Biochemist: The target is a reverse transcriptase zinc-binding domain-containing protein from Brachypodium distachyon, or possibly one domain of it: MAHYPRKDLGDFANYKGRIKVRTVLKKQQILATDECPFGCTASESPTHLALECSCSRLVFQMLGIDVVGVRQIDDLFIHEKTLIAQNKVAACEVVTVAVLWNIWLARNRKVFDDQIISVPMVVRQCSETLKLWCHRLKSKEKLAAQKWLEDWPS

The starting design is an 89-residue minibinder: ESYRERAAREMLRQSRRRIAKFVSSSPREIRHLIQSLQFPLIILRLLERISGKSSSYIERLQRRLYKLLERLERKERRYERRRRRRRHQ

Modelled complex:
Amino acid sequence: MAHYPRKDLGDFANYKGRIKVRTVLKKQQILATDECPFGCTASESPTHLALECSCSRLVFQMLGIDVVGVRQIDDLFIHEKTLIAQNKVAACEVVTVAVLWNIWLARNRKVFDDQIISVPMVVRQCSETLKLWCHRLKSKEKLAAQKWLEDWPS
Amino acid sequence: ESYRERAAREMLRQSRRRIAKFVSSSPREIRHLIQSLQFPLIILRLLERISGKSSSYIERLQRRLYKLLERLERKERRYERRRRRRRHQ
């Protein structure tokens, strides 16, 4: 029996061979609900998407950012500063924004464009975003951002 | 142009593209558009709070995003009122 490889809905990826028919039905179903589009059982909210969604937590984890215990998005920068190596602190802002930005883009691509999203893809997009934004940073922030990039998956 | 200004401009551009694409939006699509606008507004607020500086450029973009959000929320409320009235009649 032919069996297409299948990724769980919480893994951002989906099955290519059956995706066209299921994608149309799944898109209509996603638009009909306010649940997390990445398969969490919780309602979607900015706080859920950024801090509670299992997919987003994996992105932060792969990027070396501990979000455990952070209850509001506003507190991410403060939490990071207490845990991060001193030579990376100056870039905590731009790093956090790059990650939140790419989580937001991934959510929109999933919801509106029905794209297959994977955690490794979002992680790579965070790296690409930070590399691009690094050109716009002052020297102290730029050096710190380069230390972040050295530690990130290639 | 700082990375903050670049990010803010791109957030507005992406938000406007999504809203323009869904000119005749269903109530469910309106909820998804509202959700998509709330996240950039939080990020822009974070950028201003942490920098300790206000940018007139970012403030203008925030106001434009709030305006878009307000329009979508009014449309959602109108749909909810019409639905309740039909149920009661």
């Amino acid at each position: 029996m032919a069996h297409y490889p299948r990724k769980d809905l919480g893994d951002f990826a989906n099955y290519k061979g059956r995706i066209k028919v299921r994608t149309v039905l799944k898109k209509q179903q996603i638009l009909a609900t306010d649940e997390c589009p990445f398969g969490c059982t919780a309602s979607e909210s900015p706080t859920h998407l950024a801090l509670e969604c299992s997919c987003s937590r994996l992105v932060f984890q792969m990027l070396g950012i501990d979000v455990v215990g952070v209850r509001q998005i506003d507190d991410l920068f403060i939490h990071e500063k207490t845990l991060i190596a001193q030579n990376k602190v100056a870039a905590c802002e731009v790093v956090t924004v790059a990650v939140l930005w790419n989580i937001w883009l991934a959510r929109n691509r999933k919801v509106f464009d029905d794209q297959i999203i994977s955690v490794p893809m979002v992680v790579r997009q965070c790296s690409e975003t930070l590399k691009l934004w690094c050109h716009r940073l002052k020297s102290k922030e730029k050096l710190a951002a380069q230390k972040w990039l050295e530690d990130w998956p290639s | 142009e700082s990375y903050r200004e670049r990010a803010a401009r791109e957030m507005l551009r992406q938000s406007r593209r999504r809203i323009a694409k869904f000119v005749s939006s269903s109530p469910r699509e309106i909820r998804h558009l509202i959700q998509s606008l709330q996240f950039p507004l939080i990020i822009l607020r974070l950028l201003e709070r942490i920098s300790g500086k206000s940018s007139s450029y970012i403030e203008r973009l925030q106001r434009r995003l709030y305006k878009l959000l307000e329009r979508l929320e009014r449309k959602e409320r109108r749909y909810e009122r019409r639905r309740r009235r039909r149920r009661h009649q």

Where do they meet?

Structural biologist: Two binder helices lie across a mostly helical target surface. The first runs past target W133, W101 and F112. The second covers target P46, L100 and W104, reaching the loop around I30 at one end and D74 and F77 at the other. All structures and effects here come from computational prediction, not measurement.

Biochemist: Binder R49 forms a salt bridge with target D74. What does R49->H do?

Structural biologist: Predicted binding is essentially unchanged, so arginine stays. The binder moves and histidine finds no lasting partner, suggesting that the bridge contributes little.

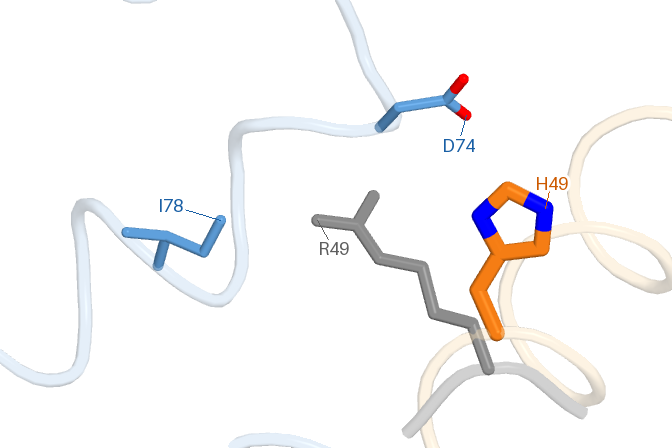
R49->H near target D74 and I78, with the old side chain gray, the new one orange and target residues blue. Dashes in these pictures mark polar contacts in a single prediction; the description keeps to bonds found in a majority of the models.

Biochemist: What about R6->E, R18->K and R49->K together? R6 faces the like-charged target R136, R18 meets target F112 and D113, and R49 pairs with D74.

Structural biologist: This mutant is predicted to bind worse. E6 gains a salt bridge to R136 and both lysines keep the existing bridges, but binder Y3 loses its hydrogen bond and packing with target E93. That may be the cost, though no single replacement can be blamed.

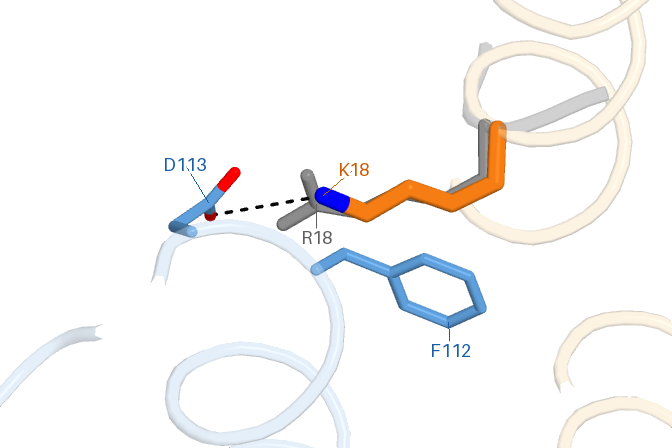
R18->K near target F112 and D113, with the old binder laid onto the new pose.

Biochemist: And R6->Q alone, beside target R136?

Structural biologist: The modelled interface holds level. Glutamine hydrogen-bonds to R136, so the repulsion it removes is probably minor.

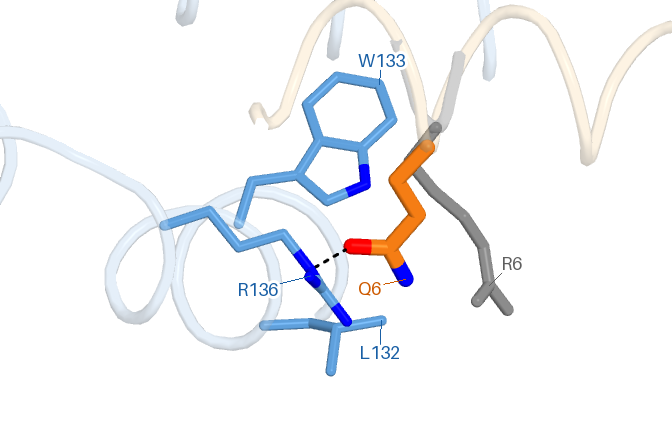
R6->Q with target L132, W133 and R136.

Biochemist: How does R49->N fare at the bridge to target D74?

Structural biologist: It is predicted to bind about as well. Like histidine, asparagine makes no persistent contact, again implying a dispensable bridge.

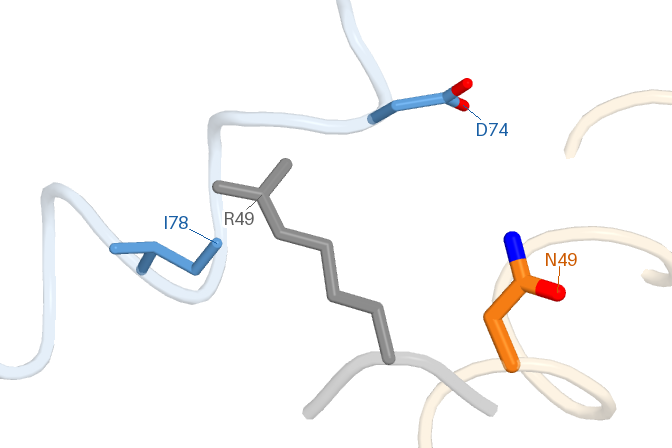
R49->N with target D74 and I78.

Biochemist: Binder E29 only grazes target L31. What happens with E29->A?

Structural biologist: The modelled interface improves, making this the best design so far. Alanine rests against target I30, and the binder resettles: its R28 pairs with target D34, while its Q35 and Q38 reach target E44 and P46. A small nonpolar group may suit this hydrophobic stretch of loop better than a carboxylate.

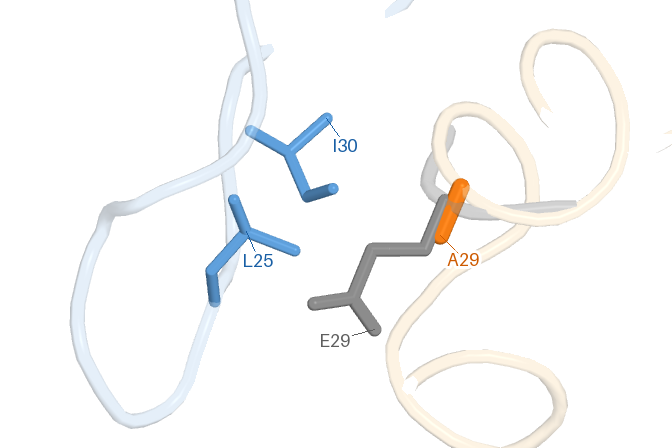
E29->A near target L25 and I30, with the old binder superimposed on the new pose.

Biochemist: With A29 carried forward, what about S2->A? The serine just brushes target R136.

Structural biologist: Predicted binding is reduced. Alanine has the same marginal contact, which explains little, although binder M11 and Q35 lose their packing against target W104 and E44.

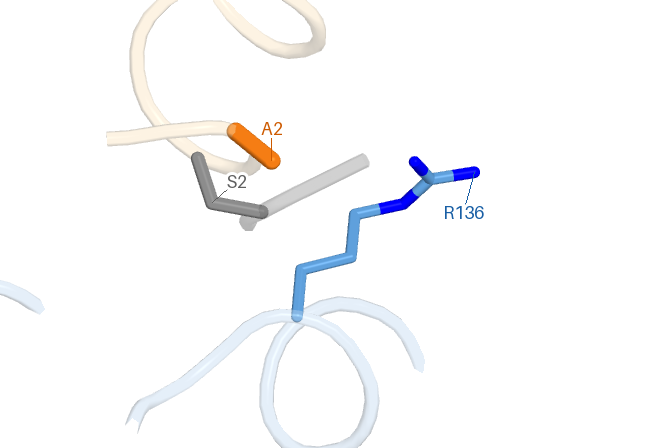
S2->A beside target R136.

Biochemist: Binder Y3 nestles among target V94, W133 and L137. What does Y3->L do?

Structural biologist: It is predicted to weaken binding greatly. Leucine keeps V94 and W133 but misses L137, so this patch probably needs the ring's reach and broad face.

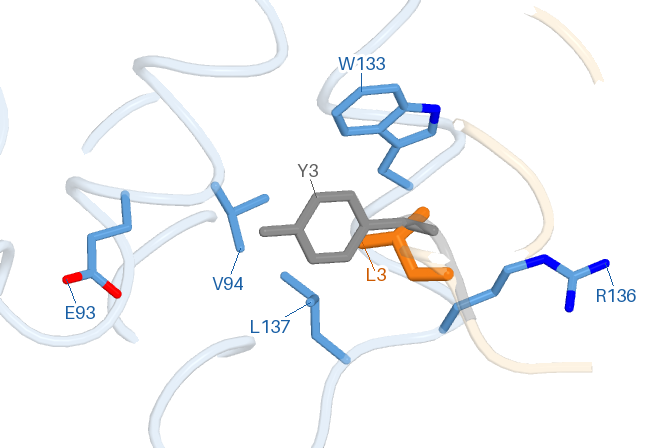
Y3->L with target E93, V94, W133, R136 and L137.

Biochemist: Binder R49 now lies against target D74 and hydrogen-bonds to its backbone. How does R49->H fare here?

Structural biologist: Predicted binding stays about the same. Histidine lets go of D74, apparently at little cost in this pose too.

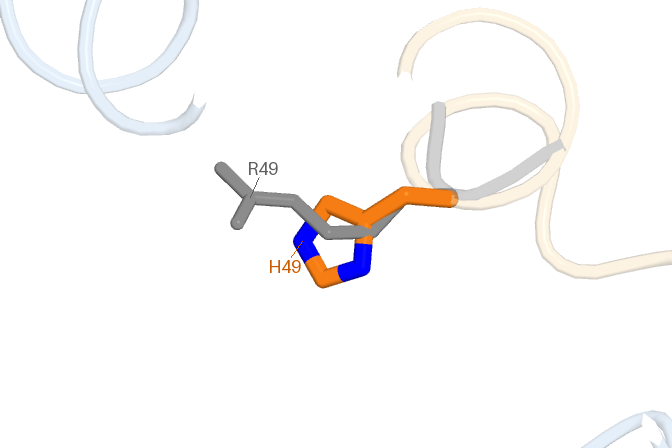
R49->H, with the old binder laid onto the new pose.

Biochemist: And L33->Y, where leucine leans on target F112?

Structural biologist: The modelled interface deteriorates sharply. Tyrosine still meets F112, but binder R28 and Q35 lose their links to target D34 and E44. The larger ring may push the helix out of place.

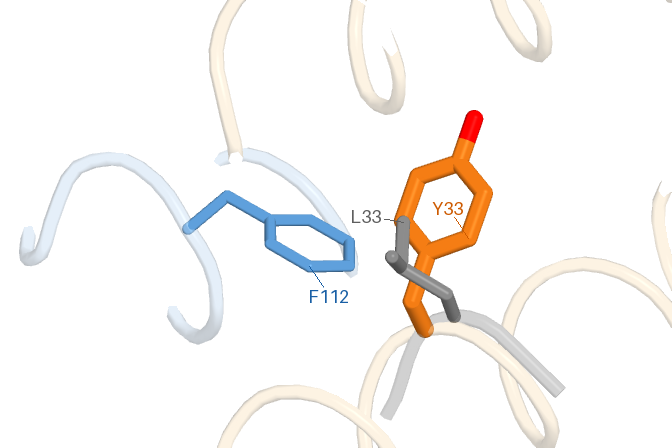
L33->Y beside target F112.

Biochemist: What about E10->F, F22->M and Q38->G together? On the target, E10 touches W101, F22 touches I30 and F112, and Q38 touches P46.

Structural biologist: The mutant is predicted to bind far worse. F10 stays on W101, but M22 and G38 have no stable partners. Lost aromatic packing or glycine's tendency to loosen helices could each contribute.

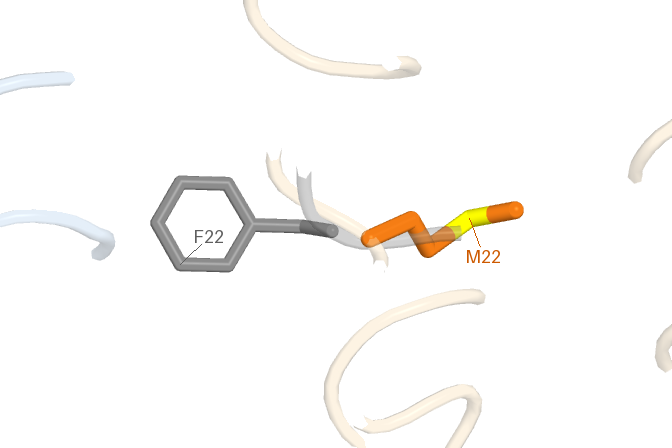
F22->M, with the old binder overlaid on the new pose.

Biochemist: And R28->K, F39->E and E48->S? R28 engages target I30, A32 and D34, F39 sits among target P46, A50, L100 and W104, and E48 has no regular partner.

Structural biologist: Predicted binding is greatly reduced. The binder cannot be placed reliably, so its new contacts are unknown. Putting a charge into F39's hydrophobic pocket is a plausible cause, but that replacement is not isolated.

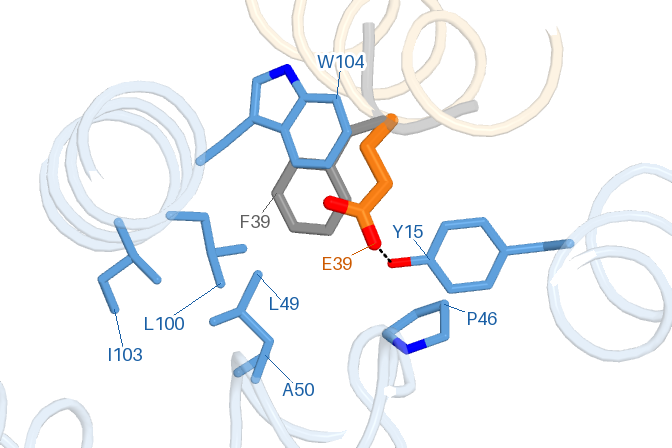
F39->E with target P46, L49, A50, L100, I103 and W104.

Biochemist: Back at the leucine against target F112, what does L33->M do?

Structural biologist: It is predicted to weaken binding. Methionine keeps F112, but binder F22 loses it, and binder R28 loses its salt bridge. Given the tyrosine result, leucine's compact, branched shape seems to matter.

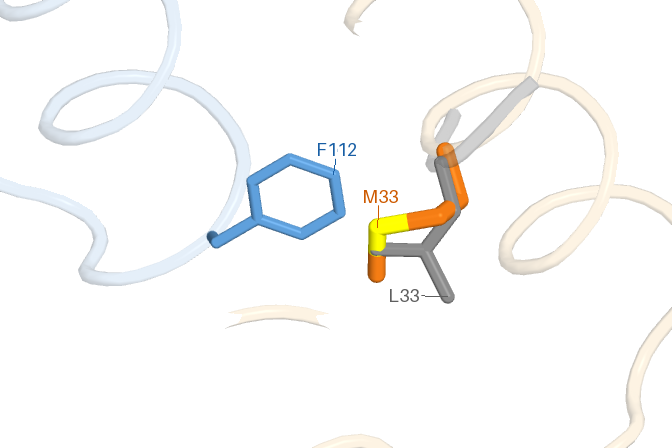
L33->M beside target F112, with the old binder laid onto the new pose.

Biochemist: Binder Q38 rests on target P46. What about Q38->W?

Structural biologist: The modelled interface deteriorates. Tryptophan reaches target T23, K27 and L31 instead, and binder Q35 loses its hydrogen bond to the backbone of target E44. The new contacts may draw the binder into a poorer position.

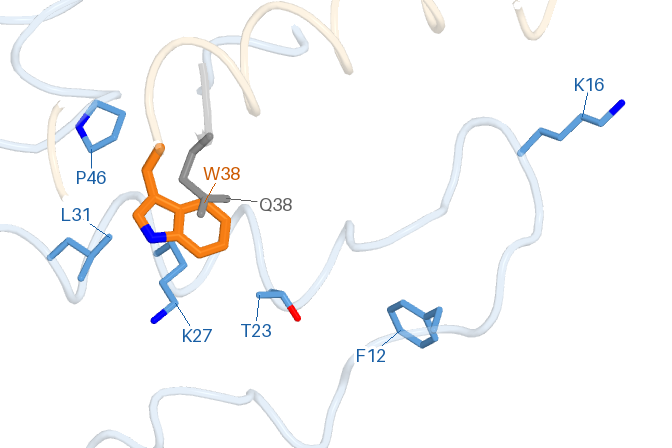
Q38->W with target T23, K27, L31 and P46.

Biochemist: And A7->F, where alanine touches target W133?

Structural biologist: That mutant is predicted to bind much worse. The ring adds target V97 and W101, but the binder moves and loses polar links to target D34 and E44. Its bulk may act as a wedge.

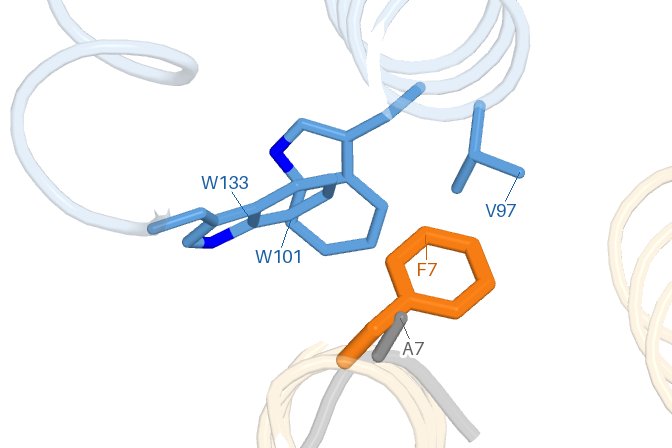
A7->F with target V97, W101 and W133.

Biochemist: Binder I50 lies against target F77 and E93. What does I50->M change?

Structural biologist: Predicted binding is practically unchanged, so isoleucine stays. Methionine meets the same partners, suggesting that either hydrophobic shape fits.

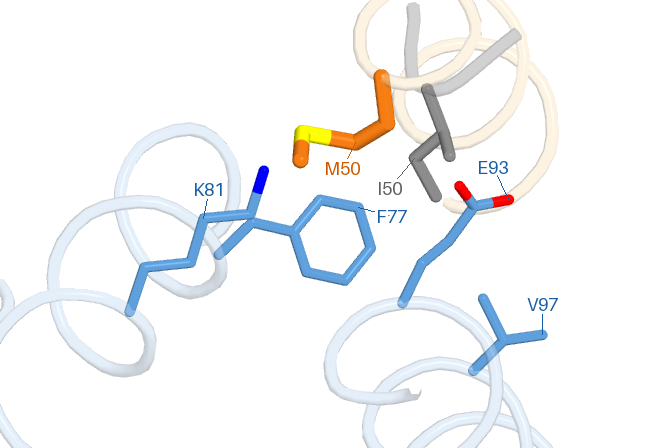
I50->M with target F77, K81, E93 and V97.

Biochemist: What about R28->M? The arginine touches target I30 and A32, hydrogen-bonds to the A32 backbone and pairs with D34.

Structural biologist: It is predicted to strengthen binding, and joins A29 in the best design so far. Methionine lies against target A32 and T33. Nonpolar packing may be worth more here than a salt bridge, whose partners must shed water to pair.

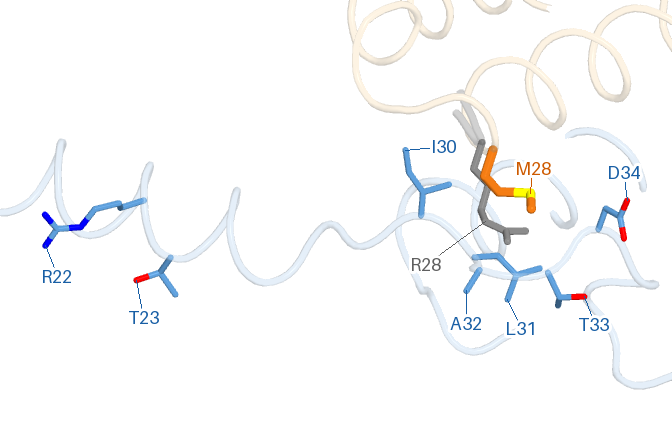
R28->M with target I30, L31, A32, T33 and D34.

Biochemist: On that background, how does K21->L fare? The lysine only skims target Q28.

Structural biologist: The modelled interface is about as good, and lysine stays. Leucine makes no lasting contact, so this position seems peripheral.

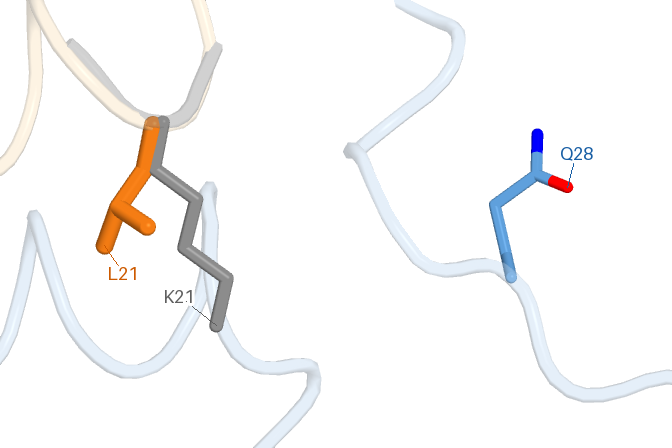
K21->L near target Q28.

Biochemist: And A7->V, P40->A and I50->M together? On the target, A7 touches W133, P40 touches W104, and I50 touches F77 and E93.

Structural biologist: Predicted binding is improved, and all three are kept. V7 spans target W101 and W133, A40 and M50 retain the old partners, and binder I43 gains W104. Valine may fill a space too small for phenylalanine, and removing proline may steady the helix. I50->M alone is neutral on the earlier background, but the credit cannot be apportioned.

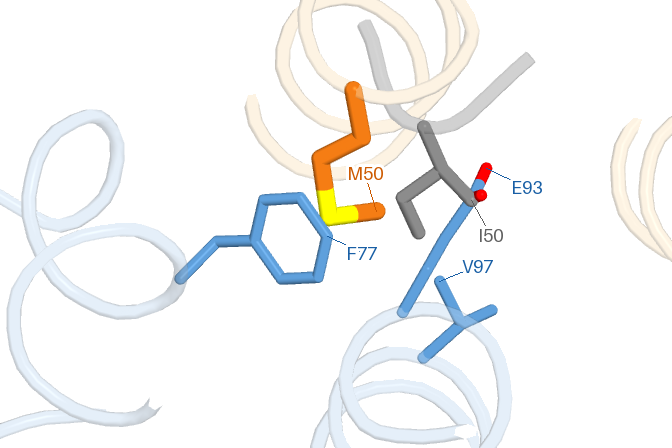
I50->M with target F77, E93 and V97.

Biochemist: Which design is best overall?

Structural biologist: The one carrying A7->V, R28->M, E29->A, P40->A and I50->M. It is predicted to bind far better than the start, with a confidently modelled interface: ESYRERVAREMLRQSRRRIAKFVSSSPMAIRHLIQSLQFALIILRLLERMSGKSSSYIERLQRRLYKLLERLERKERRYERRRRRRRHQ

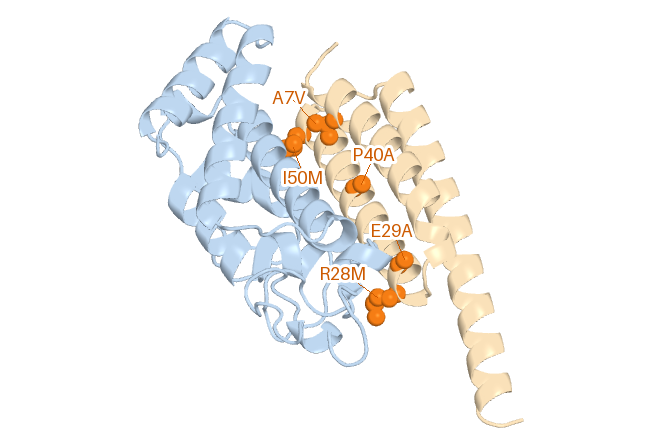
The final complex, with the target pale blue, the binder pale orange and side chains that differ from the start as orange spheres.

Biochemist: What does this target want from a binder?

Structural biologist: The predictions favor closely fitted hydrophobic side chains on both helices. On the first, that means tyrosine at 3 against target V94, W133 and L137, a modest side chain at 7, and probably phenylalanine at 22. On the second, it means methionine at 28 and alanine at 29 by the target loop, and leucine at 33 against target F112. Binder F39, A40 and I43 cluster around target W104, while binder H32 and S36 hydrogen-bond to target R107 and W104, though none of these five is tested alone.

Positions 21, 49 and 50 tolerate the single replacements tried, as does 6, and salt bridges appear to offer little by themselves. The predictions argue against large rings at 7, 33 and 38, leucine at 3, methionine at 33 and alanine at 2, and, less certainly, against a charge at 39 or glycine at 38.